# Reshaping a nanobody against endoribonuclease YbeY

A phenylalanine on a loop of YbeY, an endoribonuclease from Pseudomonadota, offers a binder a broad, water-avoiding ring to lean on. The starting nanobody gathered framework and loop residues around it, while its CDR3 reached toward histidines elsewhere in the site. All structures and binding changes here were computed from modelled interfaces, not measured.

Target sequence: MHLILNNFKSSKFIKLSKAEILNIVEEVLKTVEYKFTKNHQLNLSFVSSEEMKLLNKTYRNKDKPTNVLSFEMPKNFPVGDEKTLIGEIALCEEIIYEESKKYKKIFENRLKHMIIHGLLHLIGFDHVNKDEGNKMESVEKKIMKSISAGDPY

Starting nanobody: QVQLQESGGGLVQAGGSLRLSCAASGNWHGVLVTGWYRQAPGKERELVASILRLRLAMYADSVKGRFTISRDNAKNTVYLQMNSLKPEDTAVYYCAAARVKPKDGDGQVEPEFEYWGQGTQVTVSS

Here is the predicted structure of the unmutated complex.
């Protein structure tokens, strides 16, 4: 599968490599039995608090930044014939850093959790009700354990 | 809703350049991704280039290095600069856009509607 990272090298806090992020993404997809090929693509964008606030306002009508936004794409649009775009995830490292301090988590582990969380949303997991939330949290814990990133909850 | 109108097509010699424009009217606010597709006679419609709100651009391999997509959110317009044109670029070029809406819960958006223009002919002569 193909991973596209935007604004990754300009990060103040991120010490993960592209290869490490790709391994996390593939571990999520394998764990939930989501079949993927070399033609599948995922886009991750690292955005400022200002950019996240604008995105959150534009697409969710909430005039504040958030930690992660997940953008589902139409099934066949707008990716080339040879590639399938799973979706786009916007990550706000400033908010994730603040949350890591608030919840007493290592920043890199909080970041890994937010990547997993955003990706699970793209492929059909949700927190709408208690049962779906419990299932998603259980999967997140399993994946976090398998990558030695601690307990996210 | 969103209405799309292409312009800038025409006849050009191989090696030449054209700039396609796609003007949008209606509620552009929720448009996440826009792009250009093309359809040559007897062939399936194929993606040429797309651009997301965050300005991430994606290109078909056949046009990389020759075509540039750009997006002007203030004017609700998307552009395709086509350089070094070849006869195999001859096609009807369509502008397309995808609008998204909030999904329940926590930081999610999902597809709502897709919109297509009527197309503009590009003909590249040898």
């Amino acid at each position: 599968m193909h991973l596209i990272l935007n604004n990754f090298k300009s990060s103040k806090f991120i010490k993960l490599s592209k290869a490490e992020i790709l391994n996390i993404v593939e571990e999520v997809l394998k764990t939930v039995e989501y079949k993927f090929t070399k033609n599948h693509q995922l886009n991750l964008s690292f955005v400022s608090s200002e950019e996240m606030k604008l995105l959150n306002k534009t697409y969710r009508n909430k005039d504040k930044p958030t930690n992660v936004l997940s953008f589902e794409m139409p099934k066949n649009f707008p990716v080339g014939d040879e590639k399938t775009l799973i979706g786009e995830i916007a990550l706000c490292e400033e908010i994730i850093y603040e949350e890591s301090k608030k919840y007493k988590k290592i920043f890199e582990n909080r970041l890994k959790h937010m990547i997993i969380h955003g990706l699970l949303h793209l492929i059909g997991f949700d927190h709408v009700n208690k049962d779906e939330g419990n299932k998603m949290e259980s999967v997140e814990k399993k994946i976090m354990k398998s990558i030695s990133a601690g307990d996210p909850y | 809703q969103v209405q799309l109108q292409e312009s800038g097509g025409g006849l050009v010699q191989a090696g030449g350049s054209l700039r396609l424009s796609c003007a949008a009217s209606g509620n552009w606010h929720g448009v996440l991704v826009t792009g250009w597709y093309r359809q040559a006679p007897g062939k399936e419609r194929e993606l040429v280039a797309s651009i997301l709100r965050l300005r991430l651009a994606m290109y078909a391999d056949s046009v990389k290095g020759r075509f540039t997509i750009s997006r002007d959110n203030a004017k609700n317009t998307v552009y395709l600069q086509m350089n070094s044109l070849k006869p195999e670029d001859t096609a009807v070029y369509y502008c397309a856009a995808a609008r998204v809406k909030p999904k329940d819960g926590d930081g999610q958006v999902e597809p709502e509607f897709e919109y297509w223009g009527q197309g503009t002919q590009v003909t590249v002569s040898s």

Numbering is sequential along each chain, rather than by an antibody scheme. Every change was made in the nanobody, and each variant was compared with the current lead, initially the starting design.

## Variant 1

Leu32→Ile altered a CDR1 residue resting against the target's Tyr59 and Phe71. With this change applied, binding was presumably reduced. Isoleucine touched the same rings, so the contacts offered little explanation; its branching nearer the backbone may have suited the loop less well.

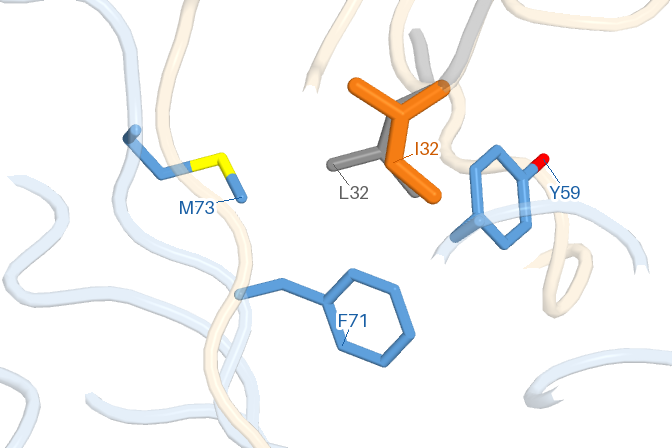
Leu32→Ile beside target Tyr59, Phe71 and Met73, with the old side chain gray, the new one orange and target residues blue. Here and below, any dashes link polar atoms that lie close in one sampled model; a bond that most other predictions lack is treated as absent in the text.

## Variant 2

Val109→Ile and Pro111→Phe both fell in CDR3. Valine had touched target Tyr59, Arg60 and Phe71, with backbone hydrogen bonds to Ser70 and Glu72; proline had met Glu72 and Pro74. Predicted affinity, with the current lead as reference, decreased. Both replacements kept those partners, but the nanobody shifted and CDR1 lost contacts, perhaps displaced by the combined bulk.

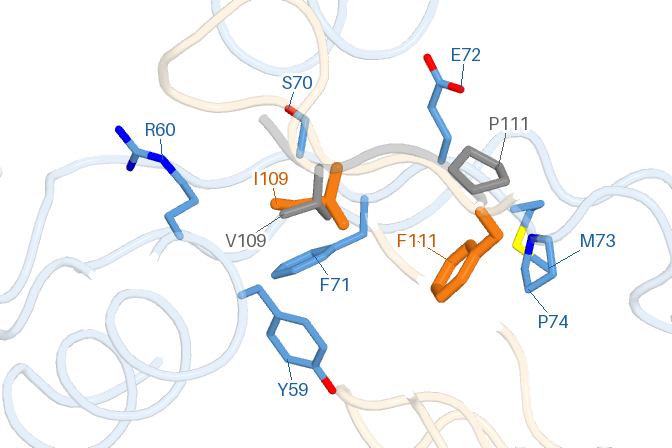
Val109→Ile and Pro111→Phe with target Tyr59, Phe71, Glu72 and Pro74.

## Variant 3

Val33→Ile changed a CDR1 contact with target Phe77 and Pro78, while Gln108→Arg replaced a CDR3 residue hydrogen-bonded to target Arg60 and His121. With these introduced, predicted affinity fell. No reliable binding arrangement emerged. Positive charge near the target's Arg60 may have been unwelcome, but either change could have been responsible.

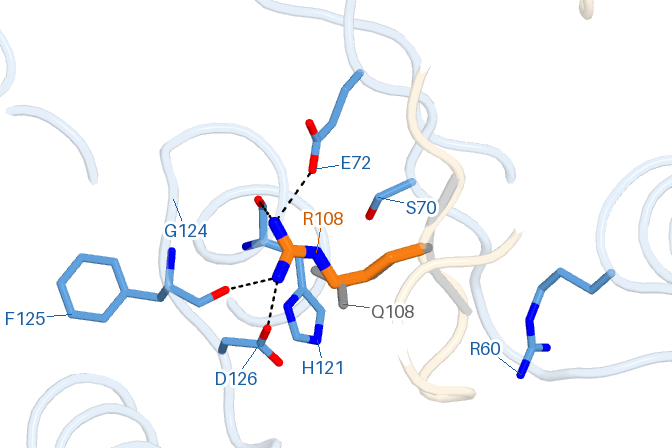
Gln108→Arg near target Arg60, Glu72 and His121.

## Variant 4

Ser50→Gly removed a CDR2 side chain touching target Pro78, and Asp106→Gly removed CDR3's hydrogen-bond partner for target His117 and His121. The predicted direction for binding was downward. Gly50 only grazed the target's Phe77, Gly106 held no stable contact, and the nanobody moved. Glycine probably traded useful interactions for flexibility.

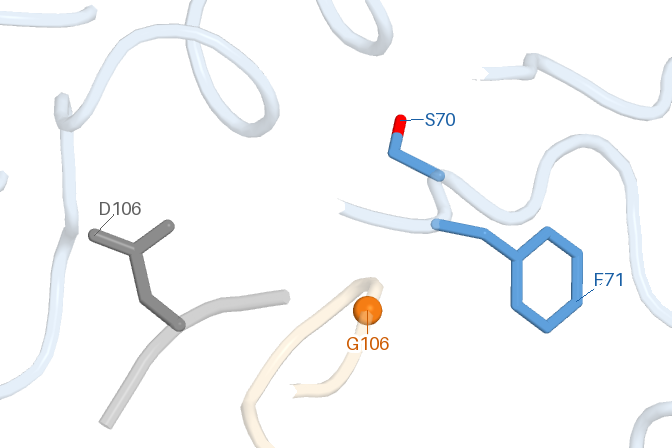
Asp106→Gly near target Ser70 and Phe71, with the old binder laid onto the new pose.

## Variant 5

Val33→Ile, at the contact with target Phe77 and Pro78, was paired with Leu52→Ala, in CDR2 against target Met73 and Glu88. Binding was presumably weakened. The complex could not be modelled with confidence. Alanine may have left a gap beside the methionine, although Ile33 was also a suspect.

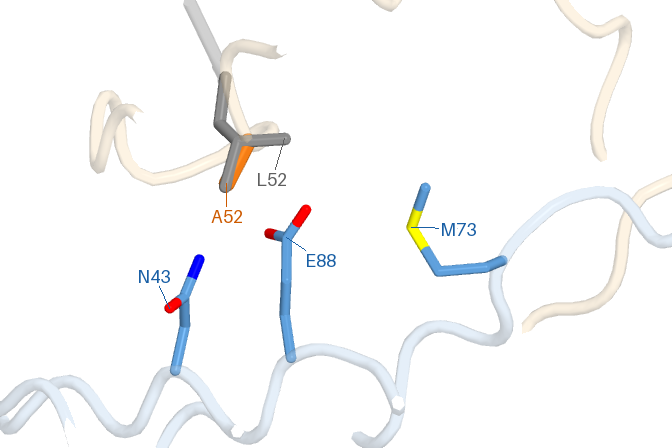
Leu52→Ala with target Asn43, Met73 and Glu88.

## Variant 6

Ala98→Tyr and Pro111→Phe put rings into CDR3, where alanine had touched target Pro74 and Phe77, and proline had touched Glu72 and Pro74. Predicted affinity increased, and this variant became the current lead. Tyr98 lay against the target's Phe77, and Phe111 against Met73 and Pro74; the nanobody's Arg53 also gained contacts. Aromatic surfaces plausibly covered this nonpolar loop better, though Pro111→Phe had accompanied a loss in variant 2 and neither change was tested alone.

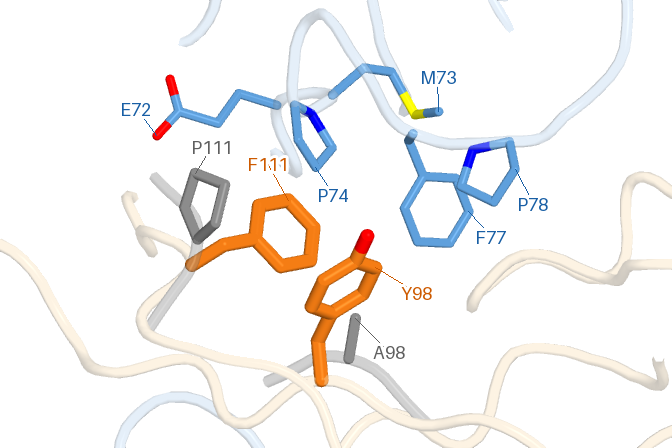
Ala98→Tyr and Pro111→Phe with target Met73, Pro74 and Phe77, with the old binder laid onto the new pose.

## Variant 7

Ser50→Asn changed a residue now only brushing target Pro78 and Val79, and Pro102→Val changed a CDR3 contact with target Arg60. Predicted affinity held roughly steady, and the lead was retained. Asn50 reached the target's Phe77 and Val102 still met Arg60, but the nanobody's Lys103 lost its salt bridge to target Glu72. Gains and losses may have cancelled.

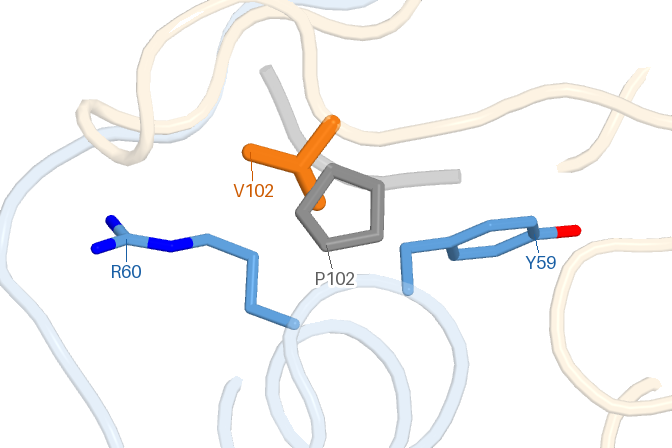
Pro102→Val beside target Tyr59 and Arg60.

## Variant 8

Leu32→Ile, beside target Tyr59, was combined with Leu52→Asp, beside target Met73 and Glu88. The expected direction for binding was steeply downward. No dependable placement was found. Aspartate next to the target's glutamate probably brought repulsion while removing nonpolar surface, and Ile32 had already scored as a drawback alone.

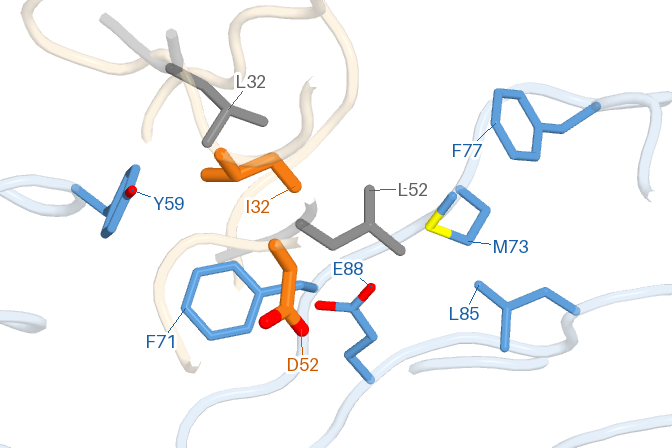
Leu52→Asp and Leu32→Ile with target Tyr59, Phe71, Met73 and Glu88.

## Variant 9

Leu32→Ile, again at target Tyr59, came with Leu54→Arg in CDR2. Leu54 had nestled among target Ser45, Phe71, Glu88, Ile89 and Ala90, with a backbone hydrogen bond to Glu88. With both applied, binding was presumably much reduced. Ile32 touched the target's Tyr59 and Phe71, but the nanobody shifted and Arg54 found no lasting partner. A long, charged side chain probably fitted leucine's niche poorly.

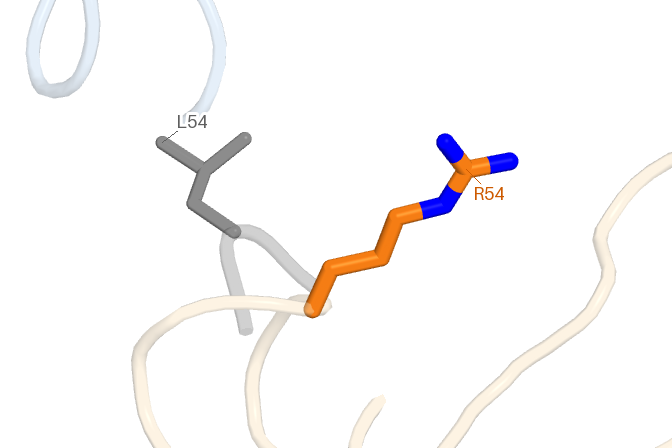
Leu54→Arg, with the old binder laid onto the new pose and no target residue close enough to draw.

## Variant 10

Leu32→Val and Val100→Asp altered CDR1 and CDR3 contacts with target Tyr59, while Leu56→Asp replaced a CDR2 residue lying on target Ile4, Asn43 and Leu85. Predicted affinity decreased sharply. The model gave no trustworthy complex. Burying carboxylates against nonpolar groups is costly and was a likely cause, but the changes could not be separated.

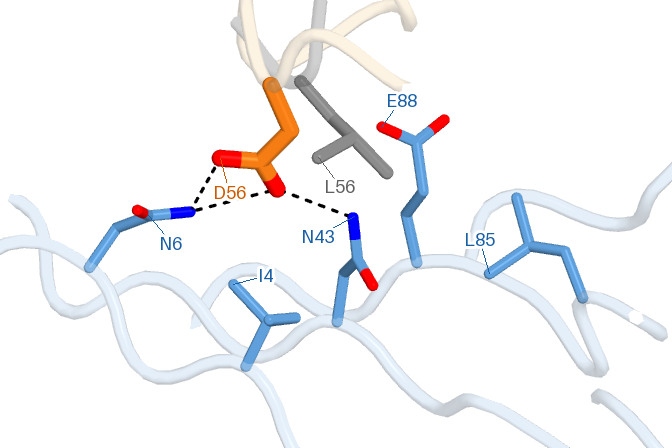
Leu56→Asp with target Ile4, Asn43, Leu85 and Glu88.

## Variant 11

Arg53→Leu replaced a CDR2 residue that touched target Tyr59 and Phe71, hydrogen-bonded to Glu72's backbone and formed a salt bridge with Glu88. In CDR3, Asp106→Ser changed a contact with target His121, and Gly107→Pro a residue skimming target Arg60, Leu69 and Ser70. With these introduced, predicted affinity rose, making this the current lead.

Leu53 sat among the target's Leu55, Tyr59 and Phe71, its backbone bonded to Glu88. Ser106 hydrogen-bonded to target Arg60 and His121, while Pro107 rested on His121 and paired with Ser70's backbone. Nonpolar packing and a stiffer loop may together have outweighed the lost salt bridge.

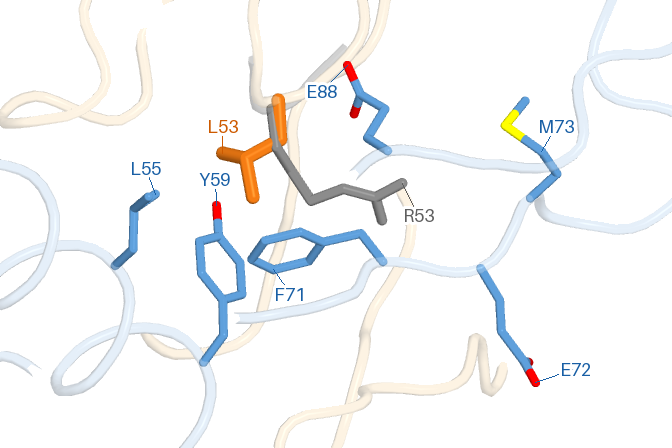
Arg53→Leu with target Leu55, Tyr59, Phe71 and Glu88.

## Variant 12

Leu54→Arg alone replaced the leucine seated against target Ser45, Glu88, Ile89 and Ala90. The computed direction for binding was strongly downward. Arginine formed a salt bridge with the target's Glu51 but gave up leucine's packing and backbone bond. As variant 9 had suggested, filling this niche seemed to matter, and a charge pair did not compensate.

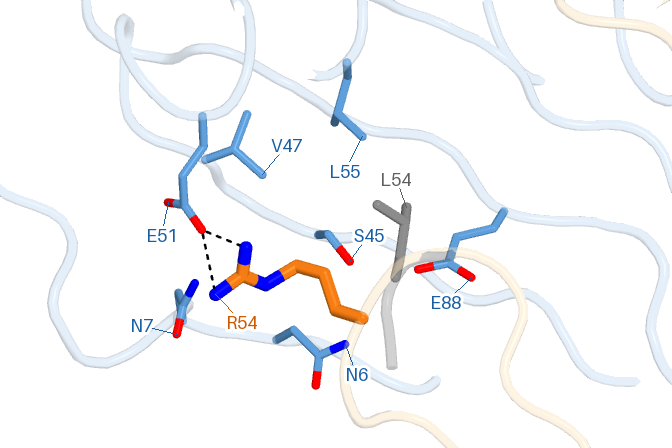
Leu54→Arg with target Ser45, Val47, Glu51 and Glu88.

## Variant 13

Val109→Phe enlarged a residue that touched target Tyr59 and Phe71 and paired with Ser70's backbone. Binding was presumably about maintained, and the lead stood. Phenylalanine added contact with the target's Arg60, but the backbone pairing disappeared, as did the hydrogen bonds of the nanobody's Ser106. Extra surface apparently just offset those losses.

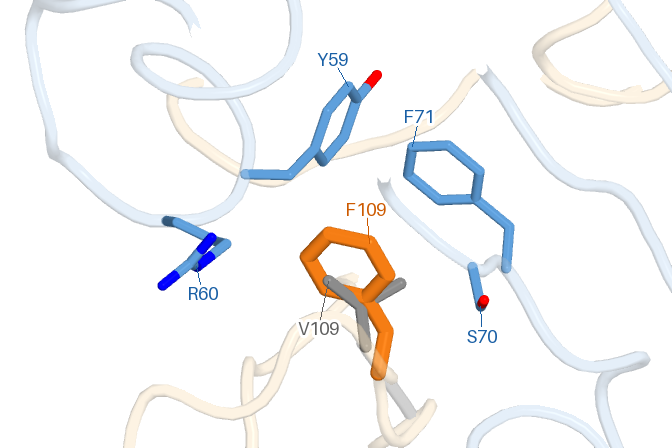
Val109→Phe with target Tyr59, Arg60, Ser70 and Phe71.

## Variant 14

Leu56→Phe changed the contact with target Ile4, Asn43 and Leu85. Alongside it, Pro107→Glu and Val109→Ile replaced residues paired with target Ser70, the proline also touching His121 and the valine Tyr59 and Phe71. Predicted affinity decreased against the current lead.

Phe56 reached the target's Asn6 and Leu44 but left Leu85, Glu107 hydrogen-bonded to His117, and Ile109 added Arg60 and Glu72. The nanobody's Leu53 and Leu54 lost their backbone bonds to target Glu88, so the larger ring may have unsettled CDR2; losing proline's rigidity was another possibility.

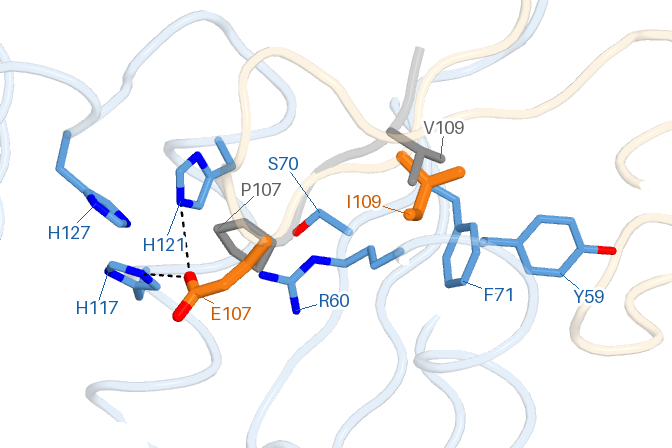
Pro107→Glu and Val109→Ile with target Tyr59, Ser70, His117 and His121.

## Variant 15

Val109→Ile alone added one carbon at the contact with target Tyr59, Ser70 and Phe71. With it introduced, predicted affinity rose, and the variant became the current lead. Isoleucine also packed against the target's Arg60 and Ser70, with backbone bonds to both Ser70 and Glu72. It seemed to fill more space while preserving the pairing that phenylalanine had lost. Its presence in variants 2 and 14 showed how accompanying changes can mask a benefit.

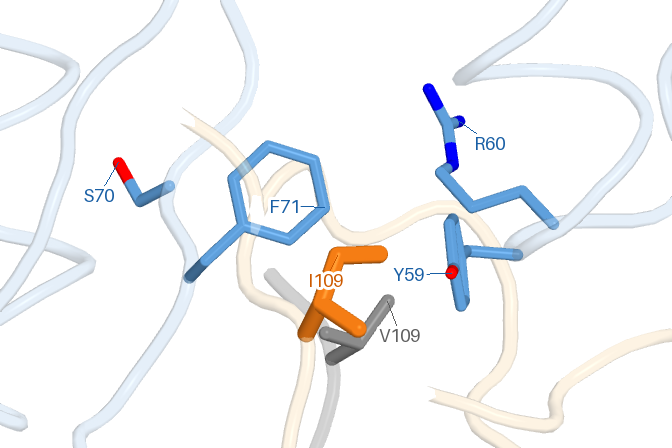
Val109→Ile with target Tyr59, Arg60, Ser70 and Phe71.

## Variant 16

Leu56→Asn put a polar group of similar size where leucine had touched target Ile4, Asn43 and Leu85. The predicted direction for binding was sharply downward. Asparagine hydrogen-bonded to the target's Asn6 and Glu88 but abandoned Ile4 and Leu85. Those bonds probably could not repay the lost hydrophobic contact, consistent with the aspartate in variant 10.

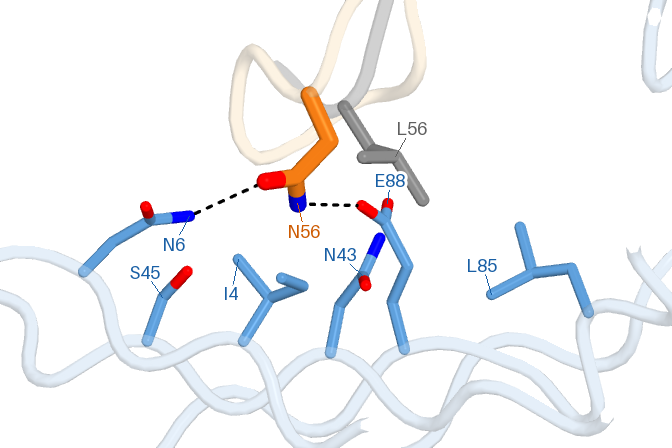
Leu56→Asn with target Ile4, Asn6, Leu85 and Glu88.

## The resulting design

Variant 15 was the best overall, carrying Arg53→Leu, Ala98→Tyr, Asp106→Ser, Gly107→Pro, Val109→Ile and Pro111→Phe. Its predicted binding was far better than the starting design's, with moderate confidence in the modelled interface.

Final nanobody: QVQLQESGGGLVQAGGSLRLSCAASGNWHGVLVTGWYRQAPGKERELVASILLLRLAMYADSVKGRFTISRDNAKNTVYLQMNSLKPEDTAVYYCAAYRVKPKDGSPQIEFEFEYWGQGTQVTVSS

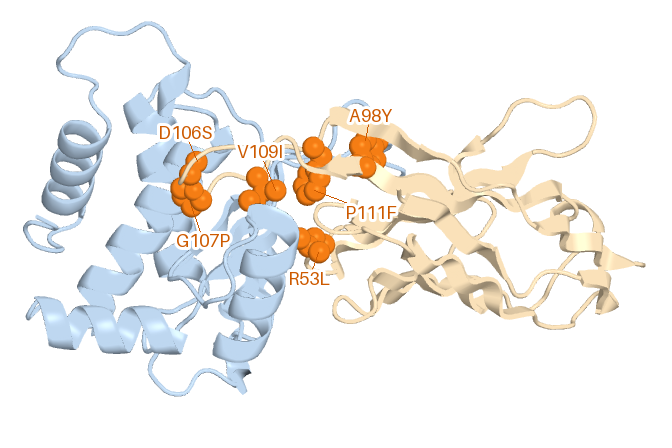
The whole final complex, target pale blue and nanobody pale orange, with changed side chains as orange spheres.

## What this target wants

The predictions favored a nonpolar CDR2. The clearest cases were nanobody Leu54, against target Ile89 and Ala90, and Leu56, against target Ile4 and Leu85. Leucines at 52 and 53 were supported only by combined changes. In CDR1, leucine was preferred to isoleucine at 32.

In CDR3, they favored isoleucine at 109, packed against target Tyr59 and Phe71 with its backbone paired to Ser70 and Glu72. Aromatics at 98 and 111, along the target's Pro74–Phe77 stretch, and serine and proline at 106 and 107, near target His121, succeeded as parts of groups.

The predictions argued against charged or polar replacements for Leu54 and Leu56, even when these made new salt bridges or hydrogen bonds, and against added bulk that disrupts backbone pairing.